# Mutating a minibinder against a DUF1367 domain-containing protein

The target is a bacterial DUF1367 domain-containing protein.

Target sequence: MKICLIKGLDNKFSIAYPSDYEVARKLKAGKEYYFEVKNSRNIKFLRKFFALMKVVYENQEVYNNMDHLRRDLTVSAGFYTTRVTIKGETVIEAESISFSKMDAVQFSEFYDRILDEIIKYFPLTKEGIAEYIDQYY

Starting minibinder: GDAERKAFVMKKAAEAVNENLRLKRLNKKGKIDPRDFREFEAVYRRLLRLFFRIQRGPATDELVSEFEALYRKMKAMYEALMAQA

Backbone model:
């Protein structure tokens, strides 16, 4: 469960994105909660990419695991490494993508390459995805 | 040919996905009956399963005809739901 908070000048925290209000409603008023702080410089890129993964996942019947879908698309778009197992076999693995280290140009190129792979295999259009995604970040 | 049937089915499936996305938004806003939307989703899911079956194997006349029949059923349900909004 992840909620993105913005700290105001008054040191009070508020919910940064409307999509997190539903998650926050699952917490009980008056109950104490511990929050772990993770400082992500490009949280908007992360949210946009995972919104894209969610849209694809929810409109397909091939994968039963969204992380498998994400890894396969990442590999298919050319973002992978290789390693050799103890048995001498070459294994292809999806790269660990660090959105916090991307500028807007790098993210746009990454996102577009993922989109190109999506439309090859899934009945989704770039226009339909864009229209739907823009309301989540 | 097989490739032509797959391209036709891909185009129609993309339209269906866009329609499902519109209805999902309307349902979240309370603009359509959730019971009717669940019925639409059931037909939509059958259509998706058939789409992936067609794309991953031979696009036979029987499968494409079944797809088109489901698509027409889904489209009628889509239009009825849009009229509620």
């Amino acid at each position: 469960m992840k909620i993105c908070l913005i700290k105001g000048l008054d040191n009070k925290f508020s919910i940064a994105y409307p999509s997190d209000y539903e998650v926050a409603r699952k917490l009980k008023a008056g109950k104490e909660y511990y929050f772990e702080v993770k400082n992500s410089r490009n949280i908007k890129f992360l949210r946009k990419f995972f919104a894209l993964m969610k849209v694809v996942y929810e409109n397909q019947e091939v994968y039963n695991n969204m992380d498998h879908l994400r890894r396969d698309l990442t590999v298919s778009a050319g973002f992978y490494t290789t390693r050799v197992t103890i048995k001498g076999e070459t294994v292809i693995e999806a790269e660990s993508i660090s959105f916090s280290k991307m500028d807007a140009v790098q993210f746009s190129e990454f996102y577009d390459r993922i989109l190109d792979e999506i439309i090859k295999y899934f009945p989704l259009t770039k226009e339909g995805i864009a229209e739907y995604i823009d309301q989540y970040y | 040919g097989d490739a032509e049937r797959k391209a036709f089915v891909m185009k129609k499936a993309a339209e269906a996905v866009n329609e499902n996305l519109r209805l999902k938004r309307l349902n979240k806003k309370g603009k359509i009956d959730p019971r009717d939307f669940r019925e639409f989703e059931a037909v939509y899911r059958r259509l998706l399963r058939l789409f992936f079956r067609i794309q991953r194997g031979p696009a036979t006349d029987e499968l494409v005809s079944e797809f088109e029949a489901l698509y027409r059923k889904m489209k009628a349900m889509y239009e009825a739901l849009m009229a509620q909004a």

Every structure and binding outcome below is a prediction from a computed model, not a measurement.

## 1. Lysine to arginine at position 28

The first mutant changes K to R at position 28, on helix 1 of the binder. On this prediction, binding would be about the same. The lysine donates a hydrogen bond to the target's Y136, whereas the arginine lies against that ring and bonds to the target's Y132. Both side chains are long, positively charged donors, and the two arrangements seem to be worth about as much. The starting design remains the template, the best design so far and the basis for the next mutant.

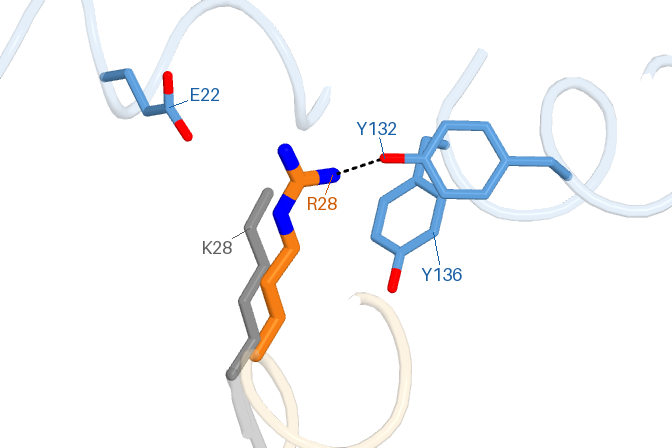
K to R at binder position 28, with the old side chain in gray, the new one in orange and target residues E22, Y132 and Y136 in blue. Here and below, any dashes link polar atoms that lie close in one sampled model; the text follows the consensus of the predictions, so the two can differ.

## 2. Arginine to methionine at position 45

The predicted call for R to M at position 45, on helix 2, is reduced binding. The arginine forms a salt bridge with the target's E61 and a hydrogen bond to the backbone of the target's E58. Methionine is long enough to rest against E61, but it has neither a charge nor a donor group. Losing those polar interactions probably accounts for the decline, and R45 is kept.

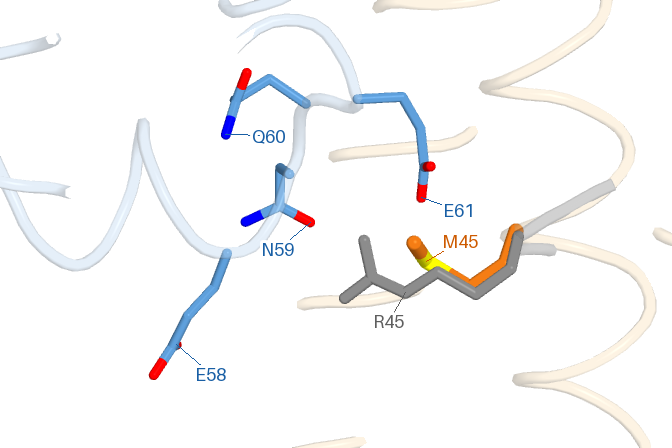
R to M at binder position 45, beside target residues E58, N59, Q60 and E61.

## 3. Arginine to lysine at position 49

When R to K at position 49 is modeled, the complex is essentially unaffected. This residue sits one turn along helix 2 from R45 and leans on the target's E61 without a steady salt bridge. Lysine makes the same contact and preserves the positive charge, so arginine's particular head group appears unnecessary here. The template does not change.

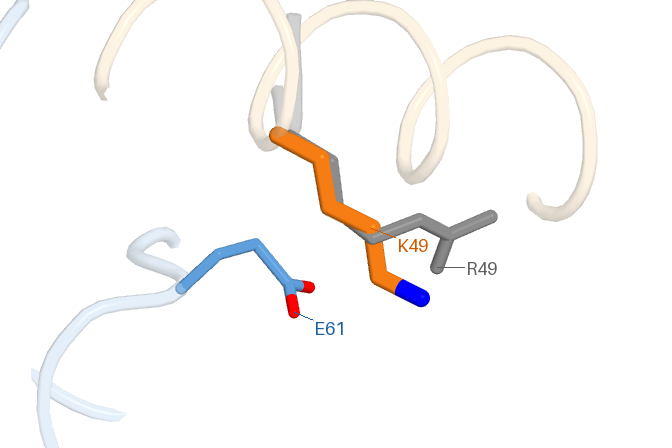
R to K at binder position 49, next to target residue E61.

## 4. Positions 25, 45, 48 and 51

This mutant combines R to V at position 25, on helix 1, with three mutations on helix 2: R to T at position 45, L to A at position 48 and F to Y at position 51. Its predicted affinity is severely compromised.

T45 gives up the arginine's bonds to the target's E58 and E61, and A48 loses the leucine's contact with the target's N59. Y51 still meets the target's P123, while V25 keeps contact with the target's Q135 and adds Y132. Elsewhere, binder residues N20, R49 and F52 lose their contacts with target residues N59, E61 and V62, respectively. Binder N18 gains a hydrogen bond to target T125, binder R22 a salt bridge to target E131, and binder K28 packing against target Y136.

The losses cluster on the target's stretch from E58 to V62, which suggests that the gains along helix 1 cannot replace the grip there. No single mutation can be assigned the whole effect, and the set is discarded.

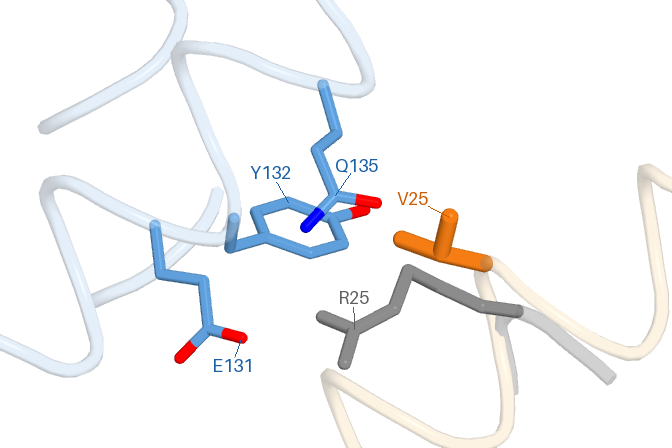
R to V at binder position 25, with target residues E131, Y132 and Q135.

## 5. Leucine to glutamate at position 48

Changing L to E at position 48 is predicted to hurt binding badly. The leucine, on helix 2, sits against the target's N59. The mutant cannot be placed reliably on the target, so its contacts are unknown. A plausible explanation is that glutamate brings a negative charge into a packed site near the target's acidic E58 and E61. L48 stays.

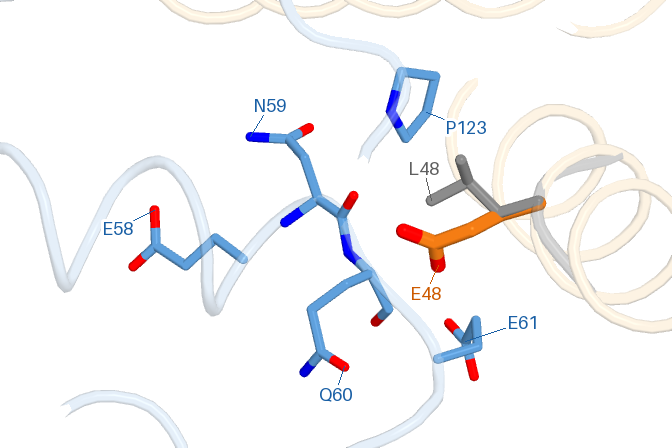
L to E at binder position 48, with the mutant laid onto the earlier design's pose near target residues E58, N59, Q60, E61 and P123.

## 6. Arginine to asparagine at position 45

With R to N at position 45, the modeled interaction with the target suffers. Asparagine only grazes the target's E61, and both the salt bridge and the bond to the target's E58 backbone disappear. Methionine offers length without polarity, and asparagine polarity without length. Neither is charged, so the site appears to favor arginine's combination of reach, donors and positive charge. The template retains R45.

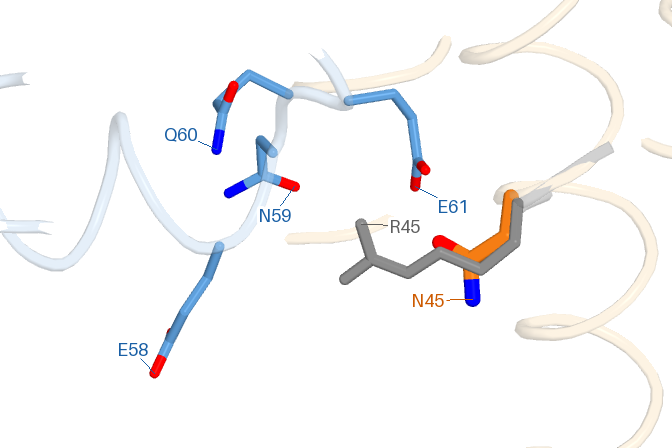
R to N at binder position 45, beside target residues E58, N59, Q60 and E61.

## 7. Methionine to asparagine at position 10

On this prediction, M to N at position 10 would make binding weaker. The methionine, early in helix 1, covers part of the target's P123 ring. Asparagine makes only glancing contact with the target's F122 and P123. A short polar side chain is probably a poor partner for this nonpolar loop, and the mutation is dropped.

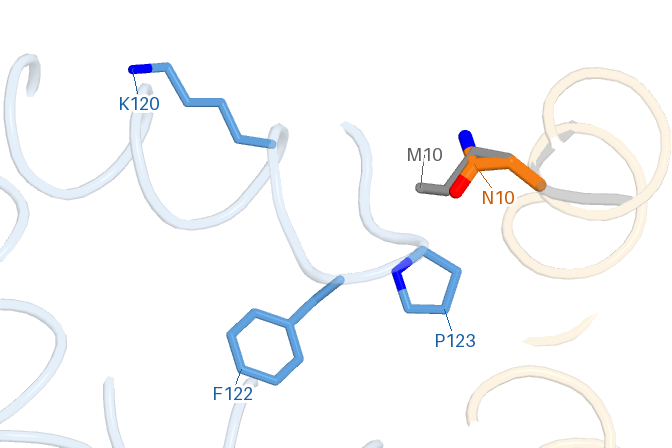
M to N at binder position 10, with target residues K120, F122 and P123.

## 8. Valine to threonine at position 17

For V to T at position 17, the predicted call is enhanced binding. The valine, midway along helix 1, touches the target's N59, P123 and L124. Threonine has nearly the same shape and keeps the packing with N59 and L124, while its hydroxyl bonds to the P123 backbone. Nearby, binder M10 reaches target Y121, binder N18 forms a hydrogen bond to target T125, and binder R25 forms a salt bridge with target E131.

The gain may come from the new backbone bond, from a better seating of the helix, or from both. This mutant becomes the template.

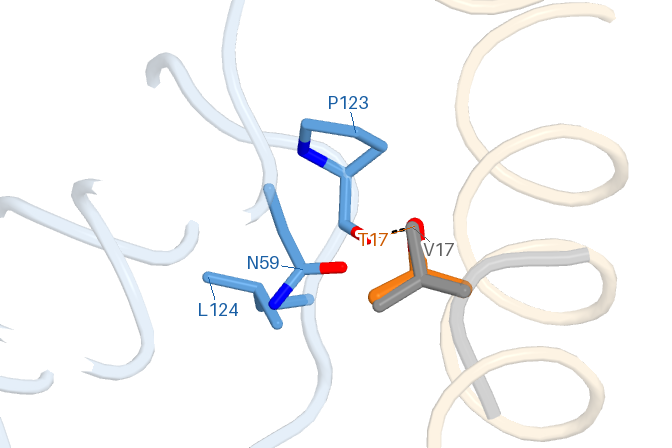
V to T at binder position 17, among target residues N59, P123 and L124.

## 9. Methionine to phenylalanine at position 10

Modeling M to F at position 10 leaves the complex about as stable as before. In the current template, methionine contacts the target's Y121, F122 and P123. Phenylalanine keeps these and extends to the target's K120, while binder K24 settles against target Y132. Taken with the asparagine result, this suggests that a sizable nonpolar side chain suits the position but that extra bulk adds little. M10 remains.

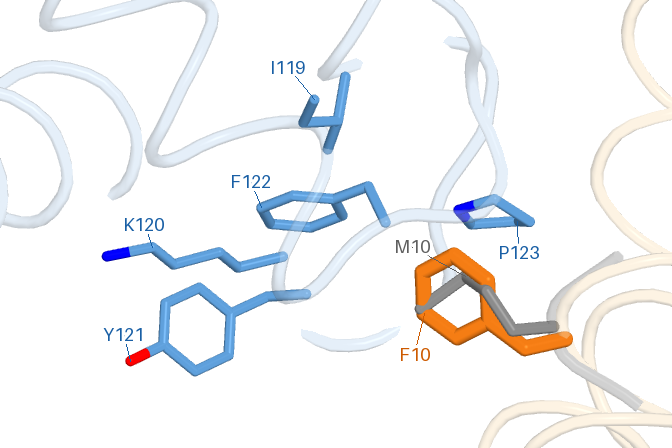
M to F at binder position 10, with target residues I119, K120, Y121, F122 and P123.

## 10. Tyrosine to phenylalanine at position 71

The predicted affinity class for Y to F at position 71 is unaltered. The position is on helix 3, and neither residue makes a lasting contact with the target. Removing a hydroxyl away from the interface apparently matters little, and the template stands.

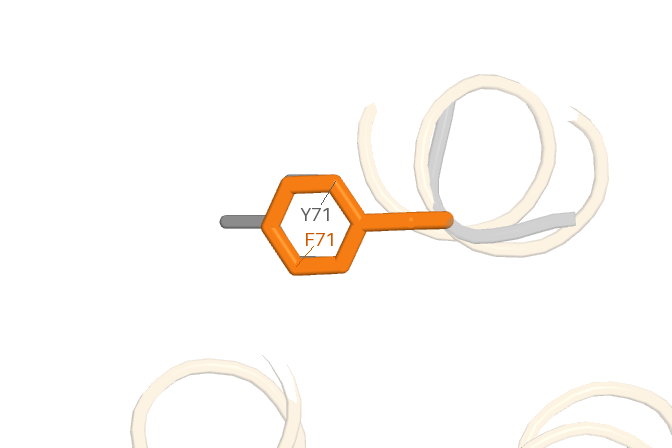
Y to F at binder position 71, with no target residue close enough to be drawn.

## 11. Arginine to valine at position 25

Changing R to V at position 25, this time alone, is predicted to help binding. The arginine forms a salt bridge with the target's E131 and lies against Q135. Valine gives up the bridge but nestles among the target's Y132, Q135 and Y136, and binder K28 gains a hydrogen bond to the Y136 backbone.

Compact nonpolar packing against this tyrosine-rich helix seems to be worth more than the charge pair. The result also suggests that the decline in mutant 4 comes from its helix 2 mutations, although that template differs at position 17. V25 joins T17 in the new template.

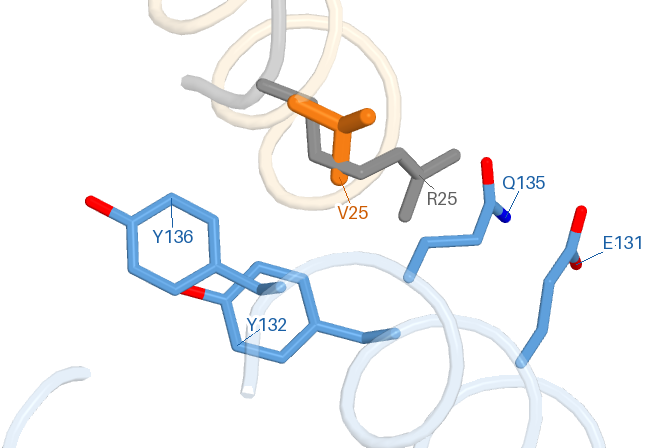
R to V at binder position 25, facing target residues E131, Y132, Q135 and Y136.

## 12. Leucine to valine at position 21

With L to V at position 21, the predicted interaction suffers greatly. Both residues touch the target's Y132 from helix 1, so the local contact alone does not explain the drop. However, binder V25 loses the target's Y132 and Y136, and binder M10 loses the target's P123. The shorter, beta-branched valine, which is also less suited to a helix, may change how helix 1 rests on the target. L21 is retained.

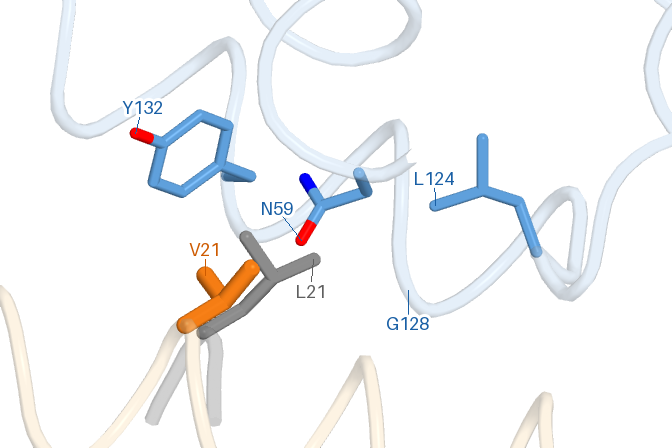
L to V at binder position 21, with target residues N59, L124, G128 and Y132.

## 13. Tyrosine to phenylalanine at position 71, with V25 present

Y to F at position 71 is now made on the template carrying V25. On this prediction, binding would be no different to any clear degree. Both rings on helix 3 again stay clear of the target, consistent with mutant 10, and the mutation is not adopted here.

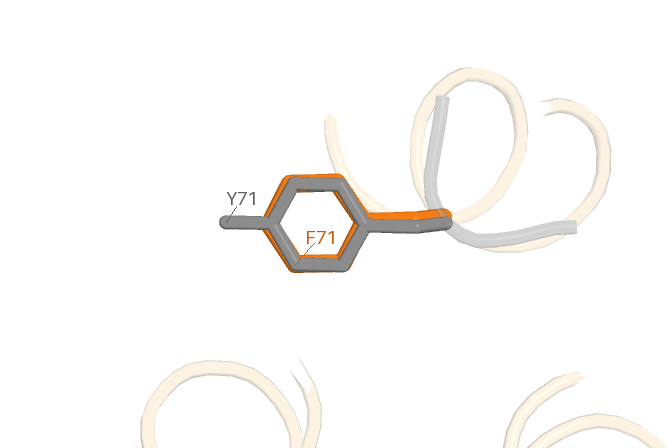
Y to F at binder position 71, with no target residue within drawing range.

## 14. Threonine to valine at position 17

The predicted call for T to V at position 17, which restores the starting residue, is little or no change in binding. Valine trades the hydrogen bond to the target's P123 backbone for packing against that residue and keeps the target's N59 and L124. Binder L48 also loses a contact with target E61.

Threonine's advantage in mutant 8 therefore does not clearly recur with V25 present. The small branched shape common to both residues may matter more consistently than the hydroxyl does. The template keeps T17.

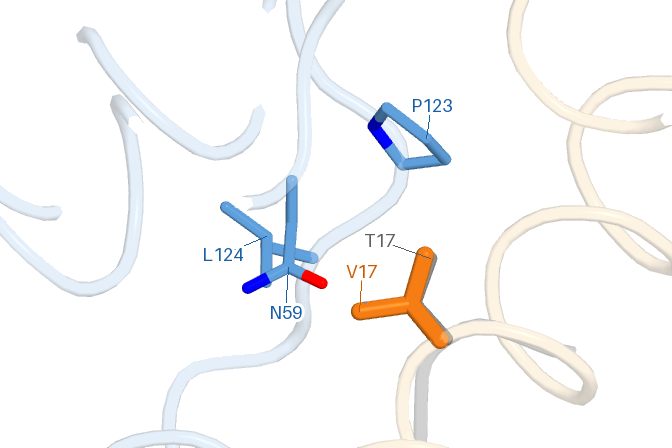
T to V at binder position 17, among target residues N59, P123 and L124.

## 15. Positions 14, 20, 55 and 71

This mutant combines A to K at position 14 and N to S at position 20, both on helix 1, with Q to M at position 55 on helix 2 and Y to F at position 71 on helix 3. When these are modeled together, the complex is stabilized.

A14 touches only the target's P123. K14 stretches along the target's P123, L124 and T125 and donates a hydrogen bond to the backbone of I119, at the end of a target helix. S20 gives up the asparagine's faint contact with the target's N59, and positions 55 and 71 have no steady target contact before or after. Binder M10 loses its contact with target P123.

The lysine is a plausible source of the gain, since its chain can cover the loop while its tip reaches a backbone carbonyl. It is never tested alone, however, so the improvement belongs to the set. All four mutations enter the template.

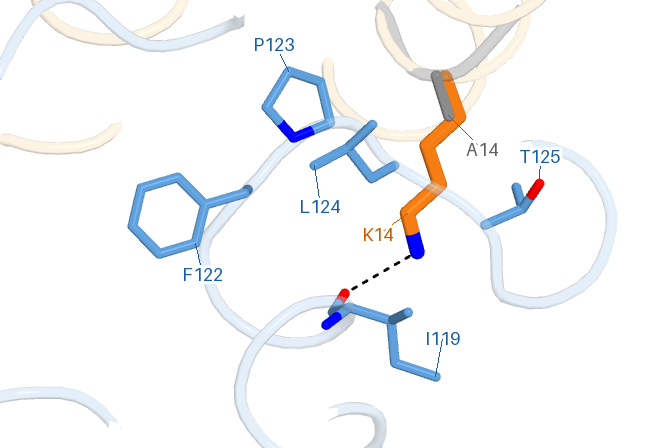
A to K at binder position 14, with target residues I119, F122, P123, L124 and T125.

## 16. Positions 13, 14, 21 and 24

Helix 1 receives A to N at position 13, K to Y at position 14, L to S at position 21 and K to I at position 24. The predicted affinity class is heavily compromised. In the template, binder A13 sits against target P123, binder K14 spans the same loop and bonds to the target's I119 backbone, and binder L21 and K24 flank target Y132.

The mutant yields no dependable binding arrangement, so its contacts cannot be compared. Shrinking position 21 is a reasonable suspect given mutant 12, but asparagine and tyrosine could also crowd the target's loop, and isoleucine lacks lysine's reach. These effects cannot be separated, and none of the mutations is kept.

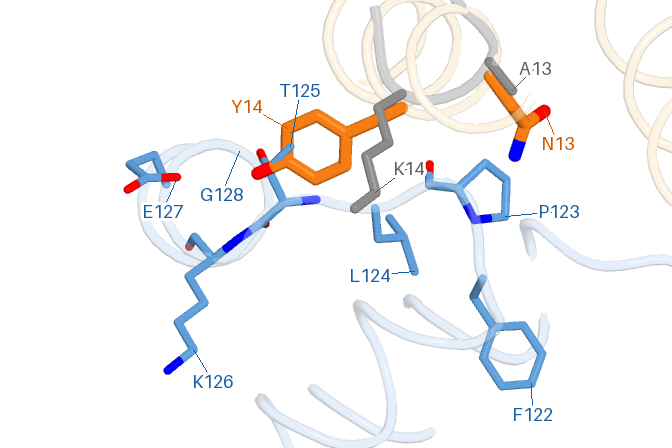
K to Y at binder position 14 and A to N at position 13, with the mutant laid onto the earlier design's pose beside target residues F122 to G128.

## 17. Glutamate to leucine at position 68

Changing E to L at position 68 is not expected to alter binding appreciably. This helix 3 position has no consistent target contact with either side chain, which probably explains why even the removal of a charge has little effect. The template is unchanged.

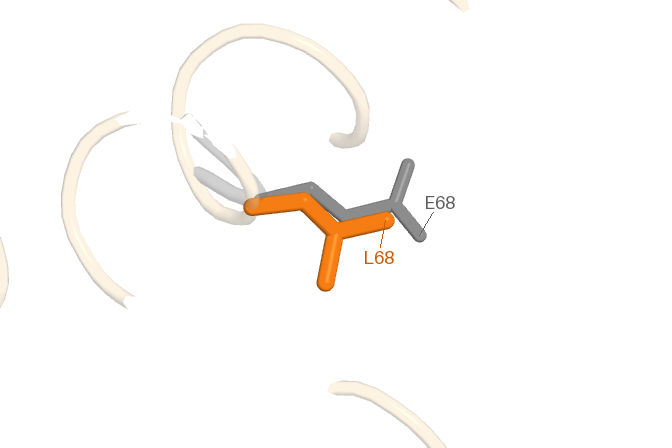
E to L at binder position 68, with no target residue near enough to be drawn.

## The best design

Mutant 15 is the best design overall. It has a confidently modeled interface and is predicted to bind far better than the starting design. It carries T17 from mutant 8, V25 from mutant 11, and its own K14, S20, M55 and F71.

Final sequence: GDAERKAFVMKKAKEATNESLRLKVLNKKGKIDPRDFREFEAVYRRLLRLFFRIMRGPATDELVSEFEALFRKMKAMYEALMAQA

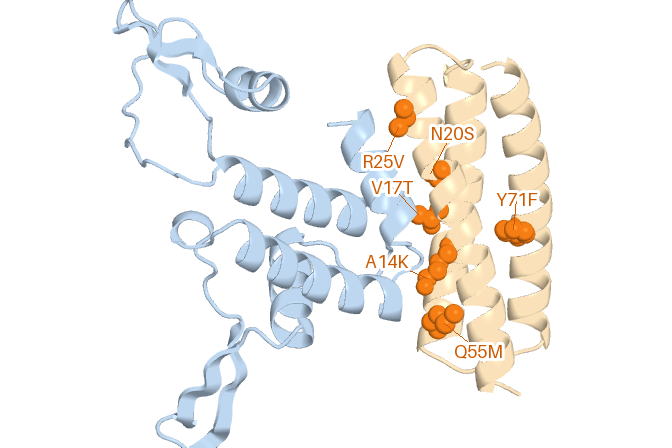
The final complex, with the target in pale blue, the binder in pale orange and the side chains that differ from the start as orange spheres.

## What the target wants from a binder

Around the target's P123 loop, the predictions favor a sizable nonpolar residue at binder position 10 and a small branched one, threonine or valine, at 17. Lysine at 14 adds packing and a backbone bond, though its support comes only from a combined mutant. Binder A13, F51 and F52 also surround P123 and binder N18 bonds to target T125, but none of these is varied alone.

Along the target's E58 to V62 stretch, the predictions favor arginine at binder position 45 and leucine at 48, with arginine or lysine at 49. Binder Y44 contributes a hydrogen bond to target N59. On the target helix bearing Y132 and Y136, they favor leucine at binder position 21 and valine at 25, and accept lysine or arginine at 28.

The changes to avoid, on these predictions, are a short polar residue at binder position 10, a smaller one at 21, an uncharged one at 45 and an acidic one at 48. The single mutations tried on helix 3, away from the target, make little predicted difference.